Changing a nanobody's interface with a bacterial pyrophosphokinase

The target is bacterial 2-amino-4-hydroxy-6-hydroxymethyldihydropteridine pyrophosphokinase: MKRSGPGRTGATHAPVRAFVALGSNLGQPVATLRTAFEALDRLPDTRVVARSALYRTAPVGVRGQPDFFNAVAALDTALPARALLDALFAIEAQFGRTRAYPQAPRTLDLDLLLYDDGTVTEPGLEIPHPRMHLRAFVLVPLAEIAPAATIPGRGRVADLLPGVRDQTIERLPD

The starting nanobody, numbered sequentially along its chain: DVQLQESGGGLVQAGGSLRLSCAASGSVFSFLSMGWWRQAPGKEREFVARIRRTGSTQLADSVKGRFTISIDSAENTLALQMNRLKPEDTAVYYCFAVSGSDYWGQGTQVTVSS

Here is the predicted structure of the unmutated complex.
Amino acid sequence: MKRSGPGRTGATHAPVRAFVALGSNLGQPVATLRTAFEALDRLPDTRVVARSALYRTAPVGVRGQPDFFNAVAALDTALPARALLDALFAIEAQFGRTRAYPQAPRTLDLDLLLYDDGTVTEPGLEIPHPRMHLRAFVLVPLAEIAPAATIPGRGRVADLLPGVRDQTIERLPD
Amino acid sequence: DVQLQESGGGLVQAGGSLRLSCAASGSVFSFLSMGWWRQAPGKEREFVARIRRTGSTQLADSVKGRFTISIDSAENTLALQMNRLKPEDTAVYYCFAVSGSDYWGQGTQVTVSS
């Protein structure tokens, strides 16, 4: 063997581009999202190829609640869509295990948004994510890292941004 | 300041259905996630289902294919549709919501008789 020849690790498999939304508003949300990016990068047959900035939004209709923090990651992955989704659930579960009581609700949400240019409708797996086009906290970070992205059946992300303009969102400094 | 109130529990024969609802004092869209946990006598609470702020859902393996979680935006409630109920589904069902803290309802009893 050549110990790490490029042709052996990359030439026989064609990873696909996937996008994952990250969200948190419990505990330490900024640290949680940064740790989650690292966890995504450690998934088997998967690499994080782009990370958006973190974005902050205010909760609607509930006074005294903390802000939400959101981001989007671009992945290159050879995992099938269902396997990737299961891996995302496993990451979320890890963020639940450090809570004060067993099986506490998770402090991190990960959502599979897009997987290649495909369409999937199965129990527990819907791609494109069915509501991603309605949320500035998804579209804004997605447009940052993938300005040419399209959502199958919905069109270009850039063309969808005006429809969420009334949703206040703040980009955090890097 | 968040209040959660469950309704829809009761007694049902095995194979039957129930629909639980959870009313929140604020918008159901203002939480990171909402969902249902349950606790049978002598057991720890266990996860049943949740729905994220993005609208995606997750169900426990023991209820997949039988339970459905949803938000009713017109009623501003979280719902759990429970079909093909089994005696082992007997428990107190708690609504929960996550936003800066964990918020729990008082619970509603579901009893499934054989």

Every structure and binding effect described here is computed, not measured.

1. Ser30→Gly + Leu32→Trp, both in CDR1. Ser30 hydrogen-bonds to the target's Val60 backbone and touches its Val62, while Leu32 rests against target Ser24, Phe68 and Asp109. The pair is predicted to strengthen binding and becomes the working design. Trp32 keeps leucine's partners and adds target Gly23, Asn25 and Leu26. The larger ring probably fills this site better, offsetting the loss of Ser30's hydrogen bond and binder Arg50's salt bridges, though neither change is tested alone.

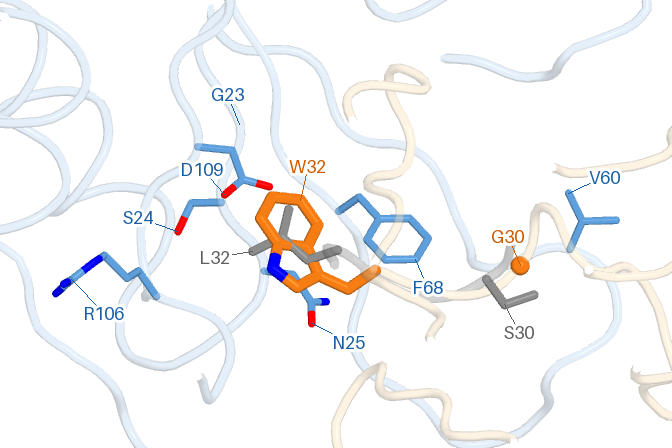
Leu32→Trp and Ser30→Gly near target Ser24, Val60, Phe68 and Asp109, with old side chains gray, new ones orange and target residues blue. These views use one predicted model apiece and draw its polar contacts as dashes; only those that persist from model to model count as bonds in the text.

2. Phe29→Ser + Phe31→Ile + Trp32→Tyr. In CDR1, Phe29 touches target Arg135, Phe31 touches target Val62, and Trp32 occupies the site just described. This variant is predicted to bind much more weakly and is dropped. It has no reliable modelled pose, so the cost of shrinking three aromatic side chains is only a plausible explanation.

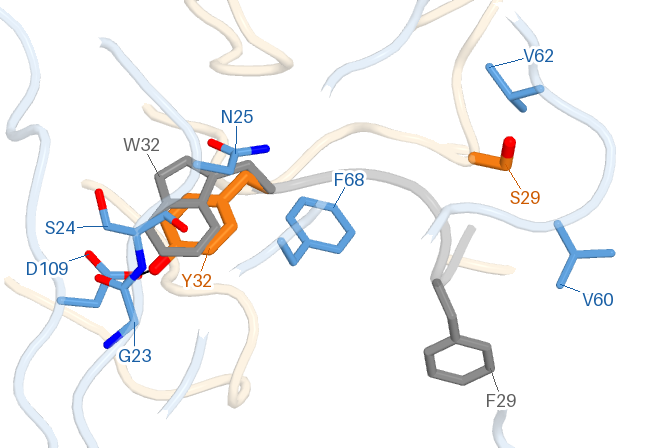
Trp32→Tyr and Phe29→Ser, with target Ser24, Asn25, Val62 and Phe68.

3. Gly26→Ser + Asp102→Glu + Tyr103→Trp. Gly26 in CDR1 grazes target Gly61. In CDR3, Asp102 forms a salt bridge with target Arg99, and Tyr103 hydrogen-bonds to target Gln65. The combination is computed to be favorable and is carried forward. Glu102 keeps the bridge and hydrogen-bonds to target Tyr101, Trp103 lies against target Val62 and Gln65, and Ser26 stays peripheral. Greater reach in CDR3 may explain the gain, but the contributions cannot be separated.

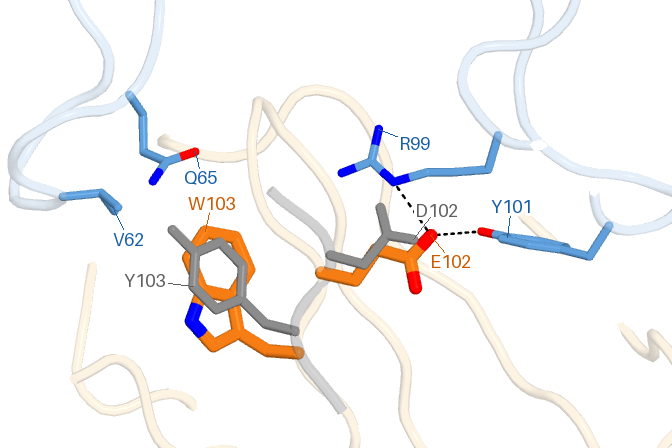
Asp102→Glu and Tyr103→Trp beside target Val62, Gln65, Arg99 and Tyr101.

4. Arg53→Ala + Gly100→Lys. Arg53 in CDR2 hydrogen-bonds to target Thr57 and Asn70 and leans on target Phe68 and Phe137. In CDR3, Gly100's backbone bonds to target Gln65 and Arg99. Together the changes are predicted to weaken binding greatly, and the working design stands. No dependable complex emerges. Alanine cannot replace arginine's polar contacts, and lysine may crowd the loop, so either could be responsible.

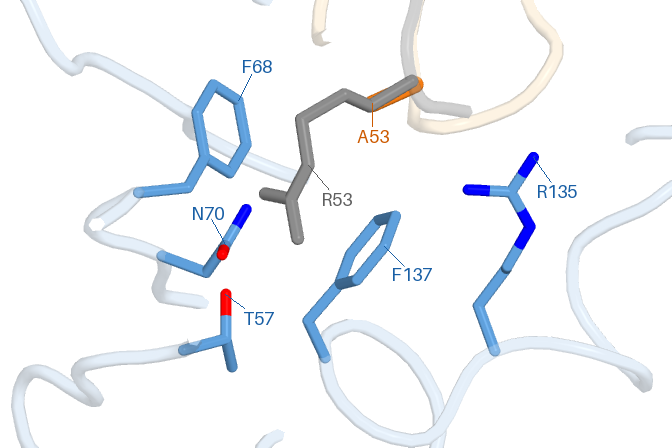
Arg53→Ala among target Thr57, Phe68, Asn70 and Phe137.

5. Ser33→Glu. This CDR1 serine only brushes target Pro105. The change is predicted to strengthen binding and joins the working design. Glu33 now rests on the proline, while neighboring Trp32 gains contact with target Leu26 and a hydrogen bond to the target's Arg106 backbone. The longer side chain probably helps seat CDR1 against this loop. Its charge may also suit the arginine-rich surroundings, although no new salt bridge appears.

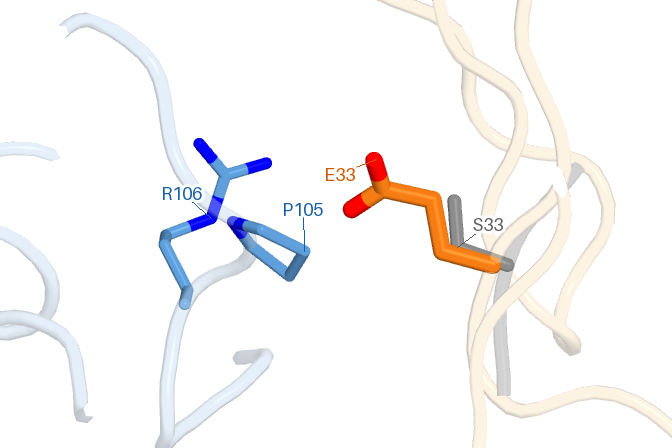
Ser33→Glu next to target Pro105 and Arg106.

6. Thr54→Lys + Ser101→Asn + Trp103→His. Thr54 in CDR2 hydrogen-bonds to target Asp111 and touches target Phe137. In CDR3, Ser101 bonds to target Gln65, and Trp103 covers target Val62 and Gln65. The set is computed to be strongly unfavorable and is discarded. Lys54 gains salt bridges to target Glu92 and Asp111, but Asn101 and His103 hardly reach the target. The lost CDR3 contacts may outweigh the new charge pairs.

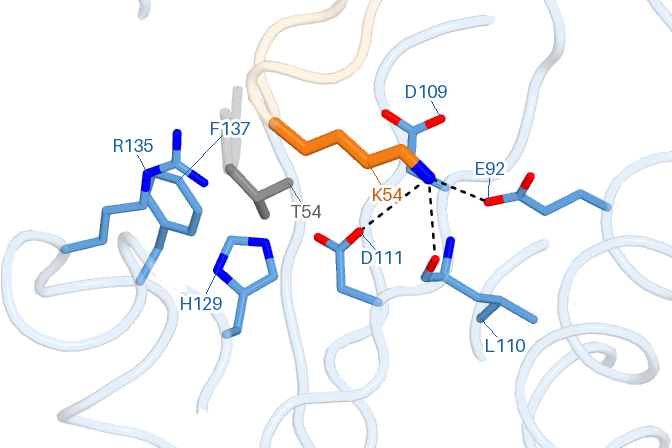
Thr54→Lys with target Glu92, Asp109, Asp111 and Phe137.

7. Phe96→Leu + Gly100→Asn, both in CDR3. Phe96 lies against target Pro105, and Gly100 makes its backbone bonds to target Gln65 and Arg99. The variant is predicted to bind more weakly and is not kept. Asn100 preserves those bonds and adds target Pro66, but Leu96 has no stable partner. Aromatic rings pair well with proline, so losing that contact may be the cost, as may losing glycine's backbone freedom.

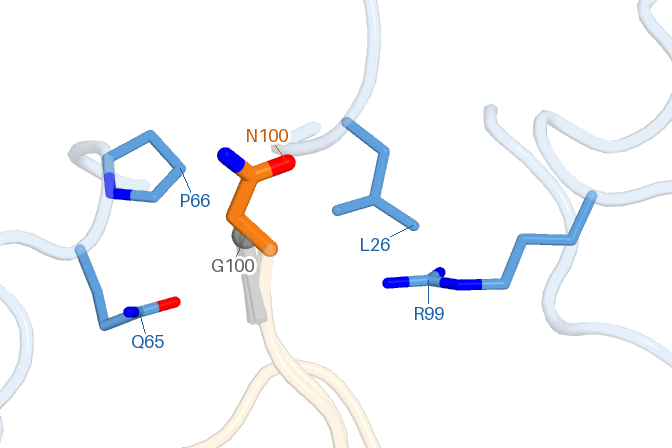
Gly100→Asn near target Gln65, Pro66 and Arg99.

8. Phe31→Thr + Arg50→Lys + Ser56→Asn. Phe31 touches target Val62. In CDR2, Arg50 hydrogen-bonds to target Gln103 while sitting near target Arg97 and Arg106, and Ser56 bonds to target Asp111 and His129. These changes are predicted to weaken binding sharply and are left behind. The binder cannot be placed with confidence. Lysine retains the potentially repulsive charge with fewer hydrogen-bonding options, which is one possible cause among several.

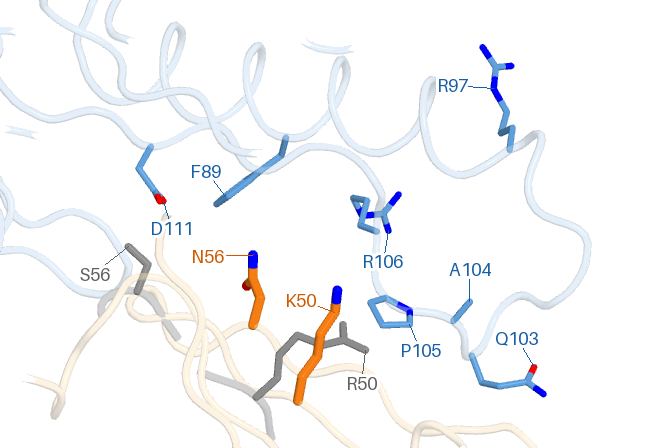
Arg50→Lys and Ser56→Asn with target Arg97, Gln103, Arg106 and Asp111.

9. Phe31→Lys + Val98→Pro. Both old residues make nonpolar contacts, Phe31 with target Val62 and CDR3's Val98 with target Pro105. The pair is computed to be highly unfavorable, so the working design is unchanged. The pose is too uncertain to read, but lysine is a poor partner for valine, and proline could distort CDR3.

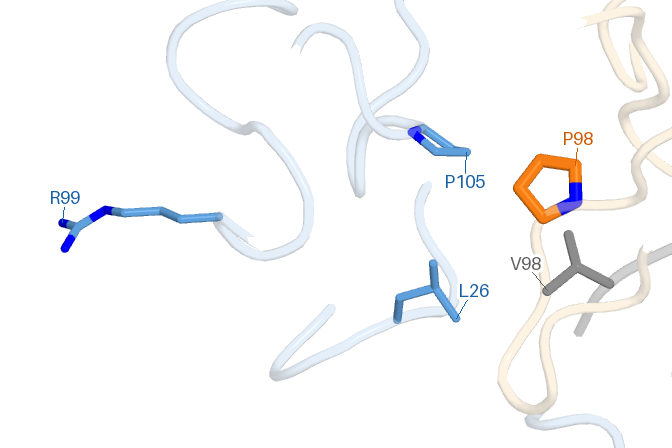
Val98→Pro beside target Leu26, Arg99 and Pro105.

10. Trp32→Leu + Arg53→Thr + Ser56→Leu. Trp32 spans target Gly23 to Leu26, Phe68 and Asp109. Arg53 bonds to target Thr57 and Asn70, and Ser56 to target Asp111 and His129. Predicted to bind far more weakly, this variant is set aside. No trustworthy arrangement is found, perhaps because two large side chains and a bonding hydroxyl disappear at once.

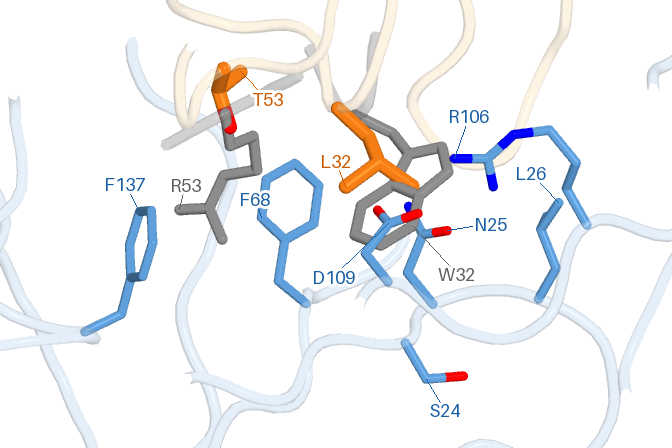
Trp32→Leu and Arg53→Thr with target Ser24, Phe68, Asp109 and Phe137.

11. Phe29→Arg. In the working design, this CDR1 ring only skims target Arg135. The change is predicted to leave binding about the same and is not adopted. Arg29 puts a positive charge near that target arginine without an evident penalty, suggesting a peripheral position with room to move.

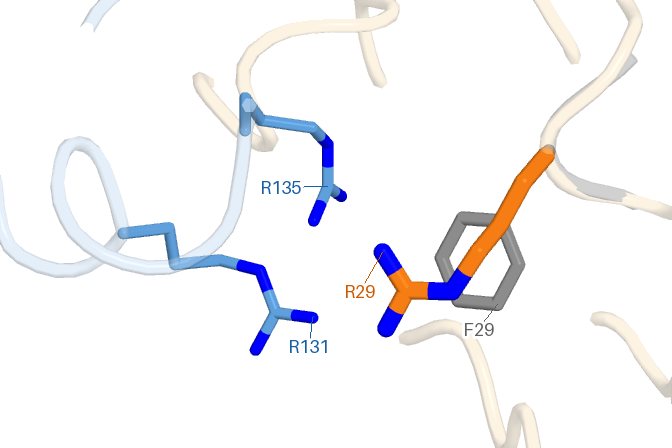
Phe29→Arg near target Arg131 and Arg135.

12. Gly30→Ser + Glu102→Leu + Trp103→Tyr. Gly30 lightly touches target Pro59, Val60 and Phe68. Glu102 bonds to target Arg99 and Tyr101, and Trp103 covers target Val62 and Gln65. The combination is predicted to weaken binding greatly and is dropped. Ser30 and Tyr103 recover their original hydrogen bonds, but Leu102 merely rests on target Tyr101. Losing glutamate's salt bridge and hydrogen bond is a likely contributor, though it is not isolated here.

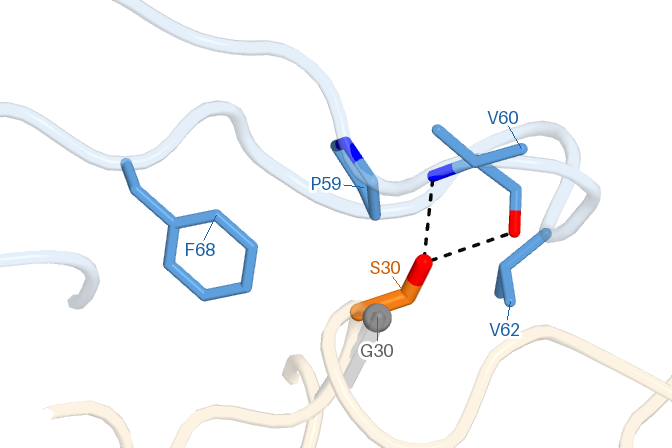
Gly30→Ser with target Pro59, Val60, Val62 and Phe68.

13. Trp32→Tyr + Glu102→Leu. Trp32 fills the site between target Gly23 to Leu26, Phe68 and Asp109, while Glu102 engages target Arg99 and Tyr101. The result is computed to be strongly unfavorable, and neither change is kept. Tyr32 gains a hydrogen bond to target Asp109 but loses target Gly23, Ser24 and Leu26, and Leu102 again lacks polar bonds. Each change has appeared in another strongly unfavorable variant, so both remain suspects.

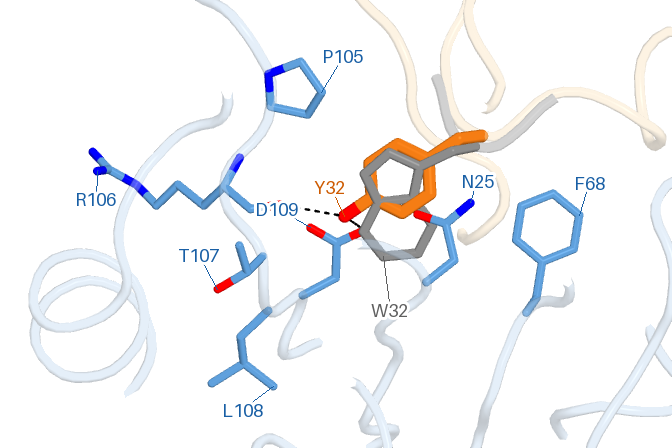
Trp32→Tyr among target Asn25, Phe68, Pro105, Arg106 and Asp109.

14. Ser99→Thr. This CDR3 serine sits against target Gln65. The change is computed to be roughly neutral, and serine stays. Thr99 additionally reaches target Pro59 and Phe68, but the contacts do not explain why this brings no gain.

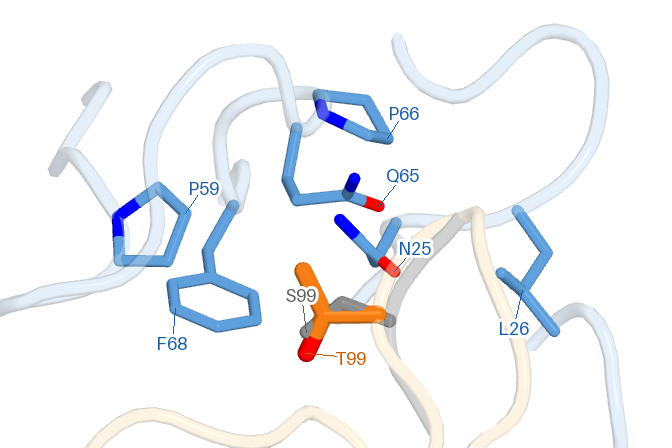
Ser99→Thr beside target Pro59, Gln65 and Phe68.

15. Ser99→Ala removes the hydroxyl from the same residue next to target Gln65. The variant is predicted to bind about as tightly as the working design, which is retained. Ala99 keeps the contact, suggesting that a small side chain suffices with or without a hydroxyl.

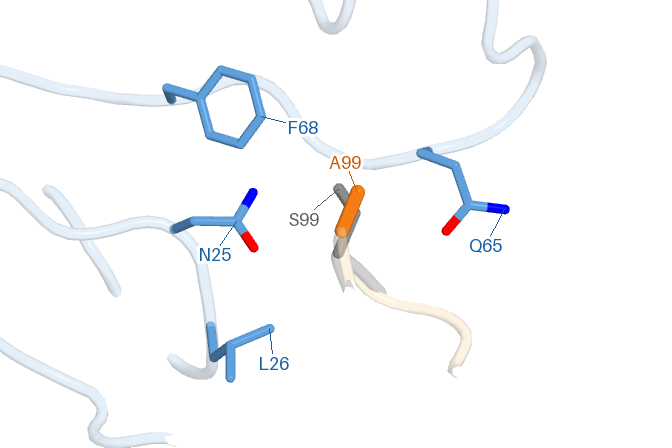
Ser99→Ala with target Asn25, Leu26, Gln65 and Phe68.

16. Arg52→Lys + Gly100→Asp + Ser101→Gly. Arg52 in CDR2 forms salt bridges with target Glu92, Asp109 and Asp111 and bonds to the target's Leu110 backbone. Gly100 and Ser101 both bond to target Gln65. The changes are predicted to weaken binding by a wide margin and are discarded. Lys52 keeps the bridges but loses the backbone bond, and Asp100 adds a bond to target Gln65 as Gly101 lets go of it. Binder Trp103 also leaves target Val62. Preserving charge pairs may not be enough when the surrounding fit loosens.

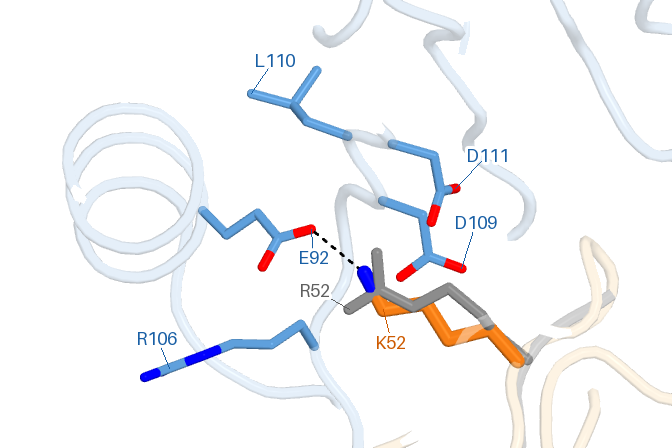
Arg52→Lys among target Glu92, Asp109, Leu110 and Asp111.

The best design overall is variant 5, which carries Gly26→Ser + Ser30→Gly + Leu32→Trp + Ser33→Glu + Asp102→Glu + Tyr103→Trp. It is predicted to bind much more tightly than the starting nanobody, with a confidently modelled interface.

Its sequence: DVQLQESGGGLVQAGGSLRLSCAASSSVFGFWEMGWWRQAPGKEREFVARIRRTGSTQLADSVKGRFTISIDSAENTLALQMNRLKPEDTAVYYCFAVSGSEWWGQGTQVTVSS

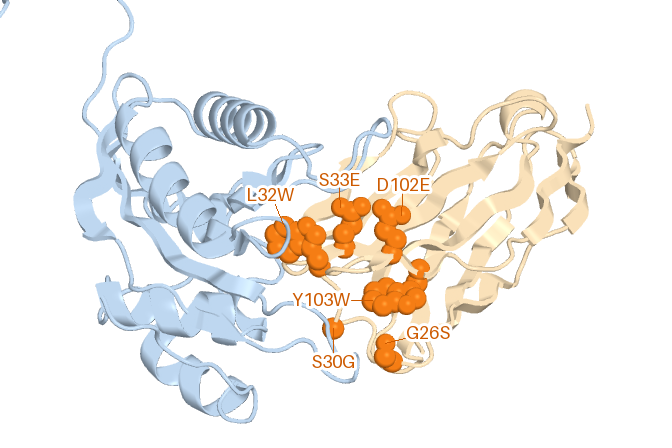
The whole final complex, with the target pale blue, the binder pale orange and side chains that differ from the start as orange spheres.

In CDR1, the predictions favor tryptophan at binder position 32 against target Gly23 to Leu26 and Phe68, phenylalanine at 31 on target Val62, and glutamate at 33 beside target Pro105. Only Glu33's benefit is shown by a single change, so the other preferences are inferred from combinations. In CDR2, they favor keeping Arg52 at the target's acidic cluster, Arg53 against its Phe68 and Phe137, and small hydroxyl residues at 54 and 56 beside its Asp111. In CDR3, they favor Phe96 and Val98 on target Pro105, Gly100 and Ser101 bonding to target Gln65, glutamate at 102 for target Arg99 and Tyr101, and tryptophan at 103 over target Val62.

Binder positions 29 and 99 tolerate the changes tried without a predicted gain. The predictions argue against shrinking the central aromatics, removing the acid at 102, or giving up established hydrogen bonds in CDR2 and CDR3, even when new salt bridges appear elsewhere.